# A minibinder on the edge of a universal stress protein

The binder covers a mixed surface on a universal stress protein from Thiolapillus sp.: a largely hydrophobic strand, with a helix on one side and a greasy loop and another helix on the other.

Target sequence: PYRHILVALDFTPHSSHALALELVRLHDSKLSLIHAVENSFYPDLGYDPLMIDPGEFAELDQQIHDQAVLRMEQLAKSLDYADVQHDVLWGTPKSAVLSYAEAQKVDLIVVGSHGRHGIAKLLGSTAVAIVHSARCDVFVVRLAE

Starting binder, 73 residues: SISKKELIYYLEEGYPVVPMKKGGEYYIVIEINDEVYVAKADENGNVTGPAEPTSDKELIKIARRAREISENQ

A model of the two together, with the target as the first chain:
Amino acid sequence: PYRHILVALDFTPHSSHALALELVRLHDSKLSLIHAVENSFYPDLGYDPLMIDPGEFAELDQQIHDQAVLRMEQLAKSLDYADVQHDVLWGTPKSAVLSYAEAQKVDLIVVGSHGRHGIAKLLGSTAVAIVHSARCDVFVVRLAE
Amino acid sequence: SISKKELIYYLEEGYPVVPMKKGGEYYIVIEINDEVYVAKADENGNVTGPAEPTSDKELIKIARRAREISENQ
């Protein structure tokens, strides 16, 4: 039985958390919900003298992060499950999921995937990376387009 | 059981499927005609063998929930 289930969210209108929610109720598990916000990249402009102010990128990243926090809080409140925690993390989806799972001793990761490349490839690149590197079980919710 | 070739047909038709890593091994779980099957897969999610019916209640619930999610998209 799973004691701690992690869901990685991208806030699209699909239901990867719905599968996880059924599983936490089945196993009476702790549920963690995370979303990763990537830092902005400076474009590779080479010799462009109009380089954008780095402080401006930091402010935009913070606004994106703060909006994600609000969306996460709304989602978590909408769940009918008491043993829920959530966090919005900085980093790529892969790094955030794997680091969080190890630090929090997660024993199941639930992720969504847009597997669109025929029958030979059911997983998107992020899901493949998580499945490959995770030290715990991983279930993938295949998402229609 | 369902042969690998027939399983590929159902996957191409878009039947709801759950790729998974469980116990360090790779599987897919799929519901076909109200029966739930498990097939071995590789680390990229590609099926590597036939699908066998399962009576595992957890896998059956997972497969049926995935169908519900697919039908609600």

All structures and binding outcomes here are computational estimates, and none has been measured. Each mutant is made from, and compared with, the working design, the best so far. Residues belong to the binder unless marked as the target's.

## M20L

Met20, on the binder's first strand, rests against target Phe139. Leucine here is expected to hurt. It still meets that ring, but the binder shifts and Pro19 loses its backbone hydrogen bond to target Val140. A branched side chain may fit less easily than flexible methionine.

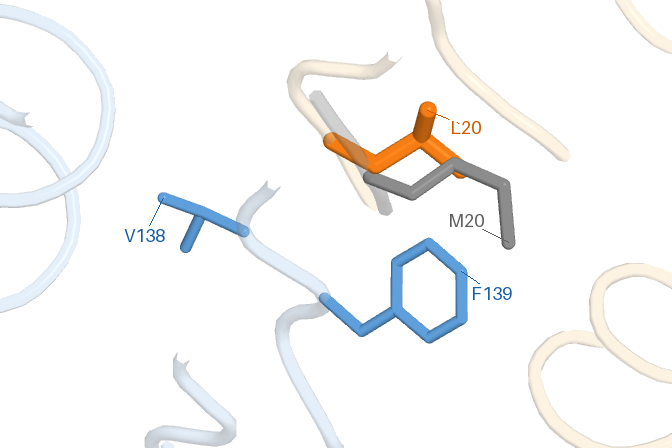
M20L beside target Val138 and Phe139, with the old side chain gray, the new one orange and target residues blue. The close-ups each come from a single predicted structure, whose polar contacts are dashed; the description keeps to bonds found in a majority of the models.

## Y15E+V18R

Loop residue Tyr15 has no stable target contact, and strand residue Val18 grazes target Val140. The predicted effect is strongly negative. The binder cannot be placed reliably. Charge beside a hydrophobic strand may be costly, though either mutation could be responsible.

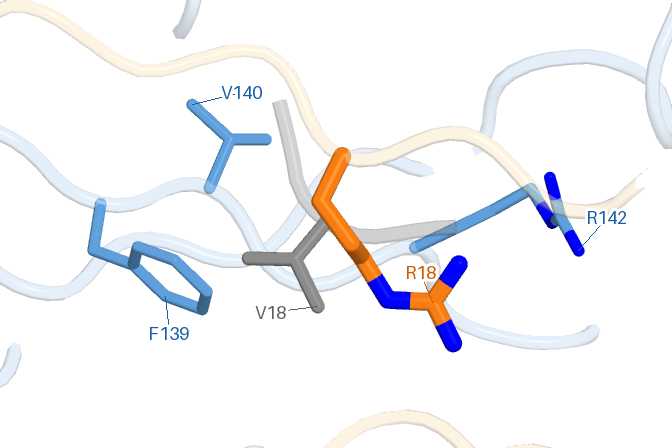
V18R with target Phe139, Val140 and Arg142.

## I8R+I62L

Ile8, in the first helix, touches target Ile119; Ile62, in the second, touches target Leu23 and Phe139. This mutant is a poorer predicted binder. Arg8 keeps its partner, while Leu62 trades target Leu23 for Leu19, and hydrogen bonds from Lys22 and Gln73 disappear. Either the charge or the repacking could matter.

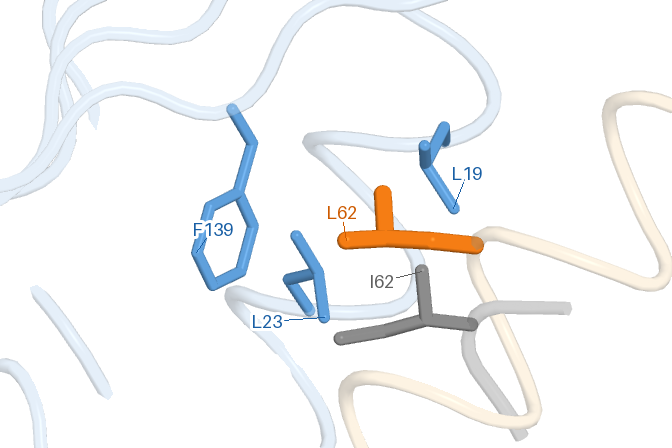
I62L among target Leu19, Leu23 and Phe139.

## Y26R

Tyr26, on the second strand, lies against target Val131. With arginine, the model finds binding less likely. Arg26 only brushes target Val131 and His132, suggesting that the ring covers this nonpolar spot better.

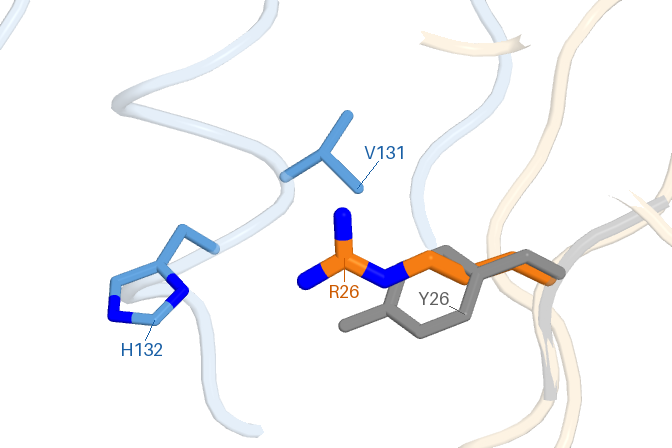
Y26R near target Val131 and His132.

## N46Q

Loop residue Asn46 skims target Ile119, Ala120 and Lys121. The predicted effect is neutral. Gln46 remains peripheral, so its extra length probably has little to act on.

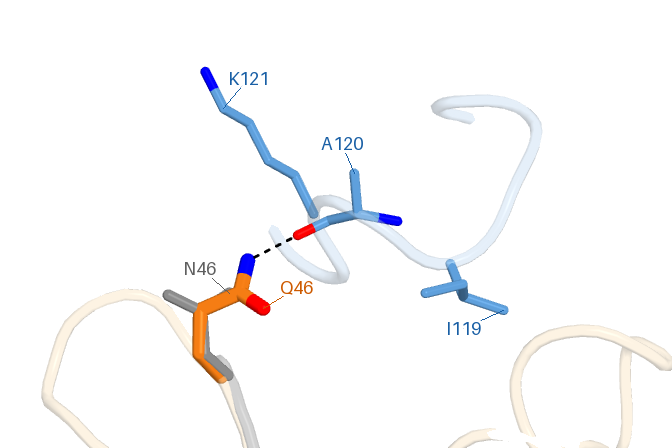
N46Q beside target Ile119, Ala120 and Lys121.

## K22Y

Lys22, ending the first strand, hydrogen-bonds to target Tyr2 and lies against target Asp137. Tyrosine is expected to hurt greatly. It gives up both partners for target Phe139, and Gln73 loses its hydrogen bond. A flexible, positive side chain plausibly suits this acidic corner better.

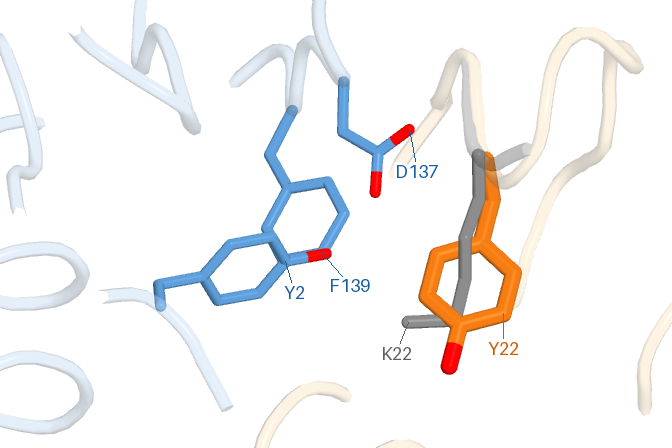
K22Y with target Tyr2, Asp137 and Phe139.

## I69H+Q73Y

Ile69, in the second helix, contacts target Ser15, Leu19 and Val141; terminal Gln73 hydrogen-bonds to the backbone of target Ala144. By the model, this mutant is far less likely to bind. No dependable complex emerges. Polar histidine may suit the patch poorly, but its effect cannot be separated from the tyrosine's.

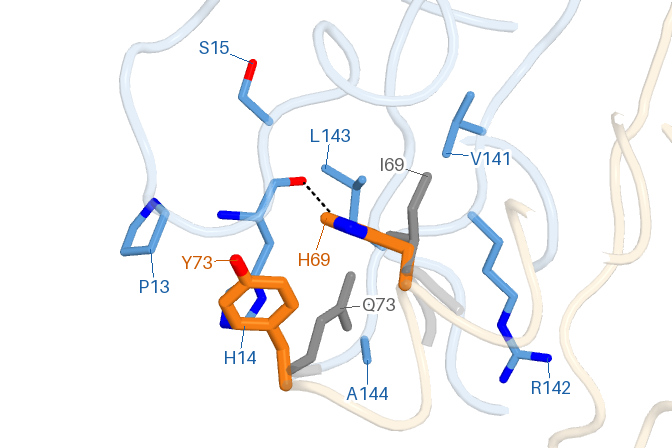
I69H+Q73Y near target Pro13 to Ser15 and Val141 to Ala144.

## R65G

Arg65, in the second helix, leans on target Leu19 and forms a salt bridge with target Glu22. Removing its side chain leaves predicted binding about the same. Gly65 hardly reaches the target, but Lys61 takes over the salt bridge, which may compensate.

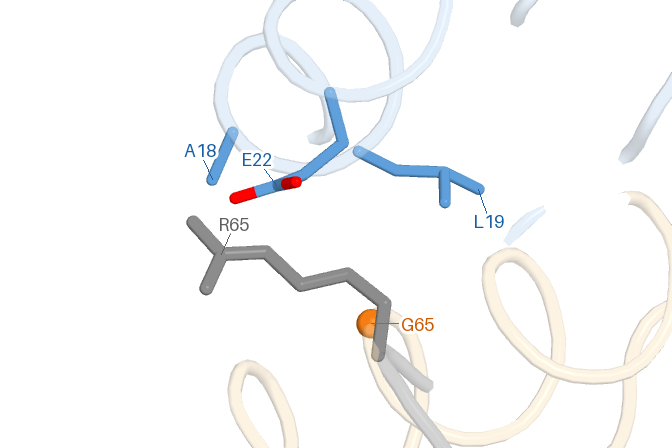
R65G facing target Ala18, Leu19 and Glu22.

## K21A+E43I

Strand residue Lys21 pairs its backbone with target Val138 and hydrogen-bonds through its side chain to the backbone of target Val131 and Ala134. Loop residue Glu43 hydrogen-bonds to target His132. The mutant is a much poorer predicted binder, with no trustworthy placement. Neither new side chain can hydrogen-bond, a plausible cause that singles out neither.

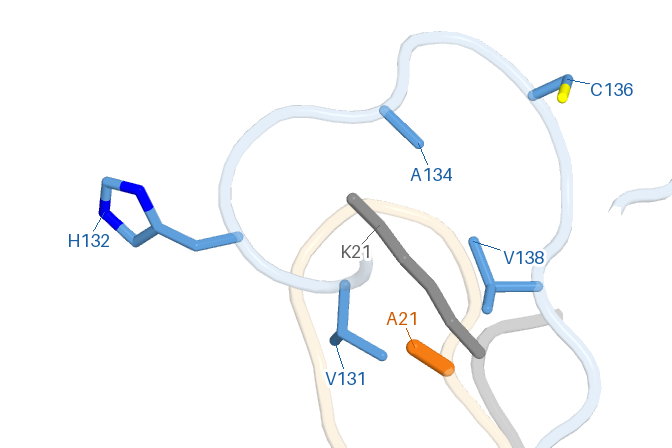
K21A with target Val131, Ala134 and Val138.

## K22V+I62L

Lys22 meets target Tyr2 and Asp137, and Ile62 meets target Leu23 and Phe139. Together these mutations have a large negative predicted effect. The binder shifts, Val22 lacks the bond to target Tyr2, and Leu62 again turns toward target Leu19. This echoes K22Y, although I62L may share the cost.

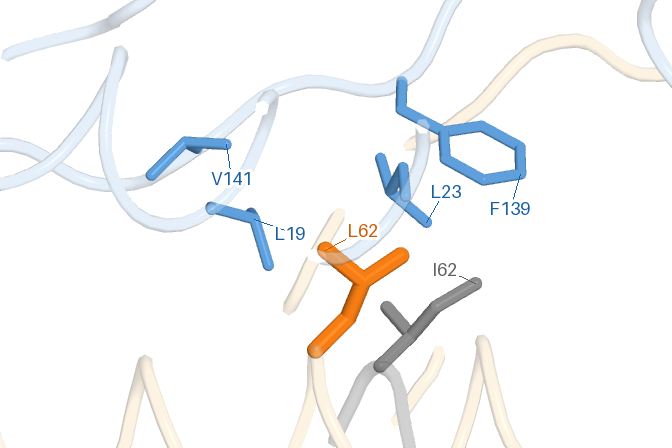
I62L with target Leu19, Leu23, Phe139 and Val141.

## E58D

Glu58, in the second helix, hydrogen-bonds to target His27. Shortening it is expected neither to help nor to hurt. Asp58 keeps the bond and adds contact with target Leu23 and Phe139, but the binder moves and sheds contacts elsewhere, perhaps cancelling the gain.

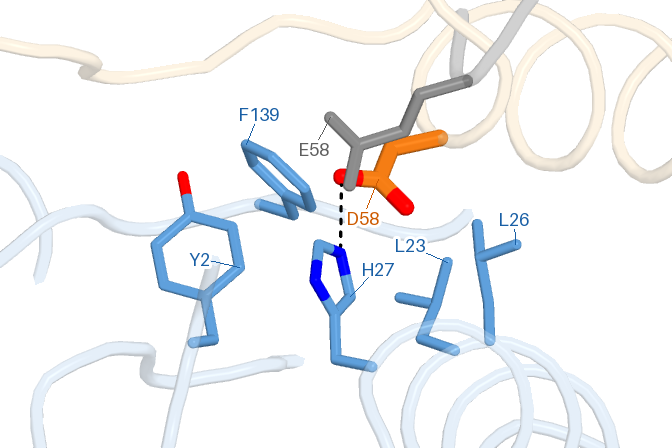
E58D near target Leu23, His27 and Phe139.

## L11M+G24A

Leu11, in the first helix, sits against target Ile119, while loop residue Gly24 grazes target Asp137. Modelled binding becomes far less likely. The complex is too uncertain for contacts to explain why such modest changes cost so much.

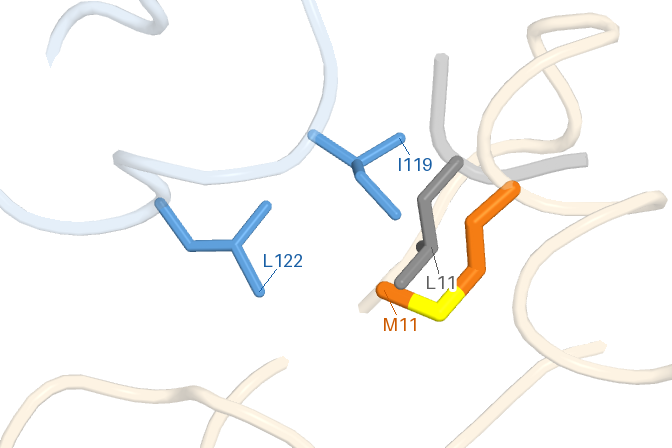
L11M beside target Ile119 and Leu122.

## L11E

Here Leu11, the neighbor of target Ile119, changes alone. The predicted effect is sharply negative, again without a reliable placement. Burying a carboxylate against this greasy loop is probably expensive.

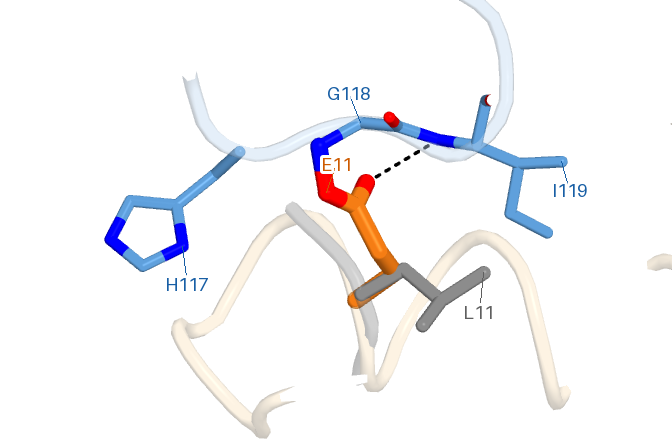
L11E near target His117, Gly118 and Ile119.

## R65K

The working design is still the starting sequence, with Arg65 against target Leu19 and Glu22. Lysine is expected to help greatly, and R65K is carried forward. Lys65 keeps both partners and the salt bridge and adds target Ala18, while the Tyr15 backbone gains a hydrogen bond to target Arg142. Since charge is unchanged and glycine was tolerated, the slimmer tip may simply fit better.

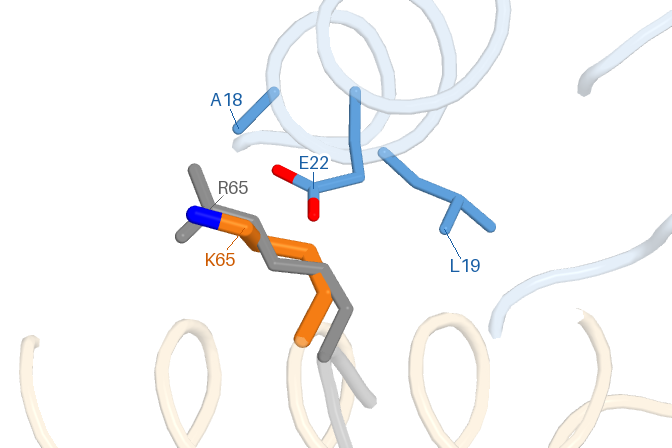
R65K against target Ala18, Leu19 and Glu22.

## P19V+I69L

Pro19, in the first strand, touches target Leu122, Leu123 and Val140; Ile69 now touches target Ala18 and Leu19. The mutant is a better predicted binder, and both mutations join the working design. Val19 keeps both leucines and the backbone bond to target Val140, while neighboring Val18 and Lys21 pack further along the target strand. Leu69 adds target Ser15 and Leu143, though Lys65 loses its salt bridge. Valine's preference for strands and leucine's for helices could each contribute.

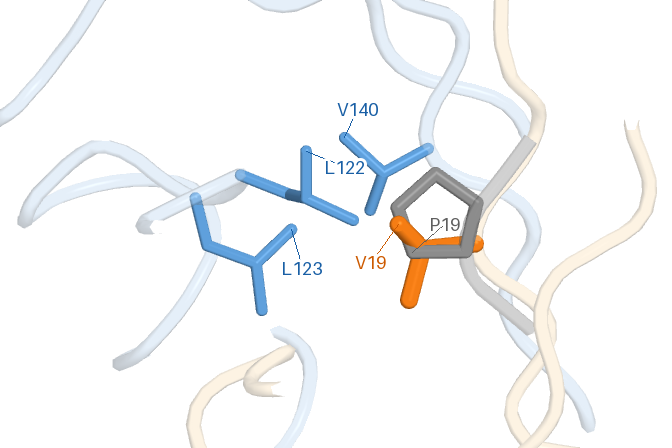
P19V with target Leu122, Leu123 and Val140.

## E12Y+K61R

Glu12, in the first helix, touches target Ile119 and bonds through its backbone to target Arg116; Lys61 scarcely reaches target Glu22 and Leu26. Predicted binding is essentially unchanged, and neither mutation is kept. Tyr12 moves onto target Gly118 and Arg61 forms a salt bridge with target Glu22, so gains may offset losses.

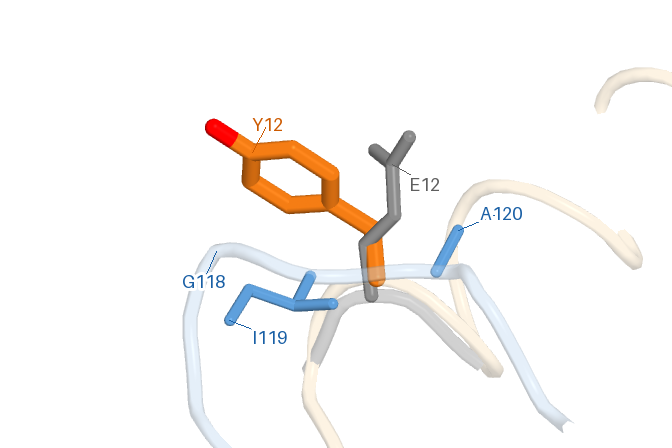
E12Y beside target Gly118, Ile119 and Ala120.

## K65R+A66L

Lys65 now rests on target Leu19, and its helix neighbor Ala66 brushes target Leu143. The predicted effect is negligible, so the working design stands. Arg65 keeps its partner and Leu66 reaches target Val141 and Leu143, but Val18 and Ile62 lose some packing. Leucine may offset a cost of arginine, or lysine's advantage may have faded in this background.

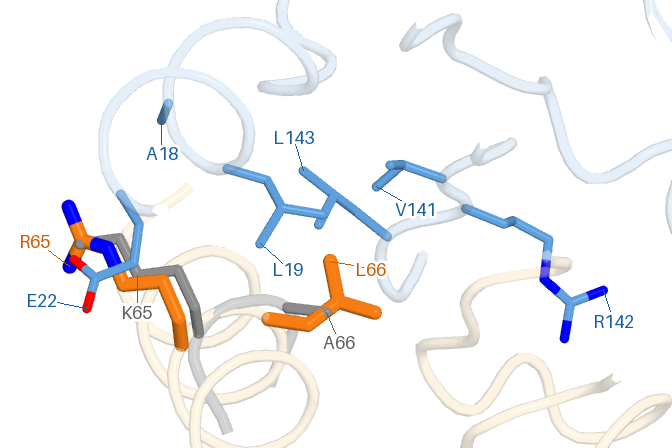
K65R+A66L near target Leu19, Glu22, Val141 and Leu143.

## K21E+Q73L

Lys21 donates hydrogen bonds to the backbone of target Val131 and Ala134, while Gln73 now skims target Pro13, His14 and Ser15. The pair is expected to hurt. Glu21 retains strand pairing but loses those side-chain bonds, and Leu73 settles on target Pro13 and His14. A carboxylate cannot donate to backbone carbonyls, making K21E the likelier cause, though it is not tested alone.

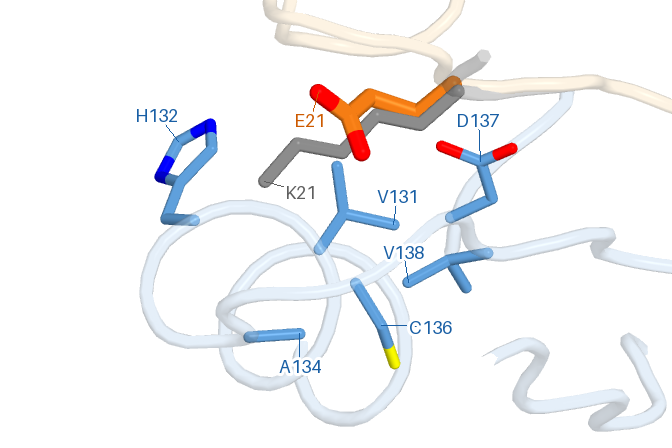
K21E among target Val131, Ala134, Asp137 and Val138.

## E43L

Glu43 lies against target His132 and now bonds to it through its own backbone. Leucine makes little predicted difference and is not kept. It only grazes target Val131, suggesting that the lost contacts are dispensable here.

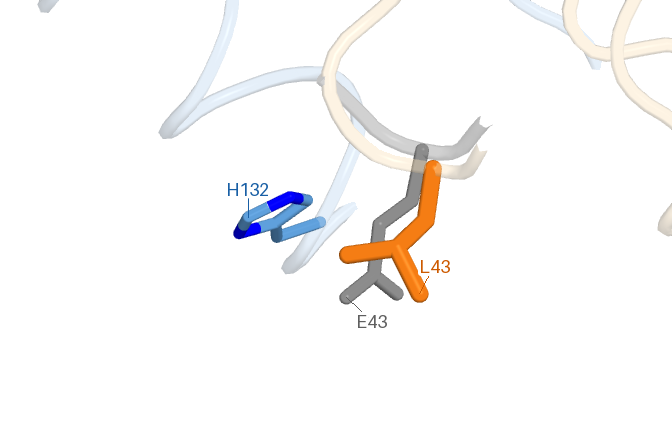
E43L beside target His132.

## The design with P19V+R65K+I69L

The best design overall carries these three mutations. It is a far better predicted binder than the start, and its interface is modelled with confidence.

Final sequence: SISKKELIYYLEEGYPVVVMKKGGEYYIVIEINDEVYVAKADENGNVTGPAEPTSDKELIKIARKARELSENQ

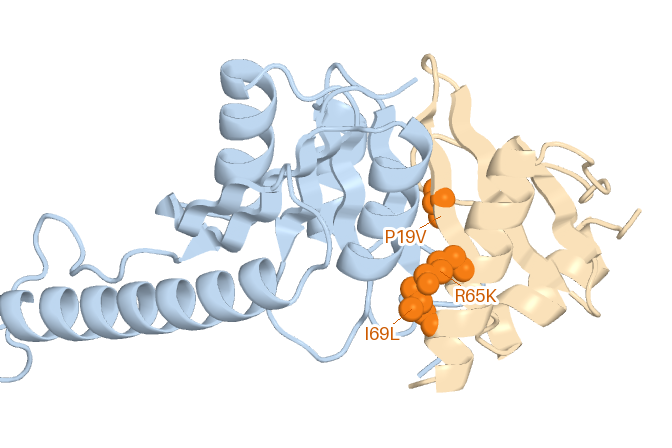
The final complex, with the target pale blue, the binder pale orange and side chains changed from the start as orange spheres.

## What this target wants from a binder

The predictions favor a strand, binder positions 17 to 22, whose backbone pairs with target Val138, Val140 and Arg142. Along it they favor valines at 17 to 19, methionine at 20 against target Phe139, and lysines at 21 and 22, where they can meet target backbone carbonyls and target Asp137.

On one flank, the model prefers hydrophobic cover: Leu11 against the loop carrying target Ile119 and Leu122, and Tyr26 over target Val131. On the other, it prefers a helix presenting Ile62, Lys65 and Leu69 to the patch around target Leu19 and Leu23. Fit seems to matter more there than a salt bridge to target Glu22. Lysine at 65 is the only gain seen in isolation; Val19 and Leu69 are supported as a pair.

The predictions argue against glutamate at 11, leucine at 20, tyrosine at 22 and arginine at 26. Paired mutants also caution, less directly, against charge at 18, leucine at 62 and losing Lys21. Positions 43, 46 and 58 tolerate the substitutions tried, with no predicted gain.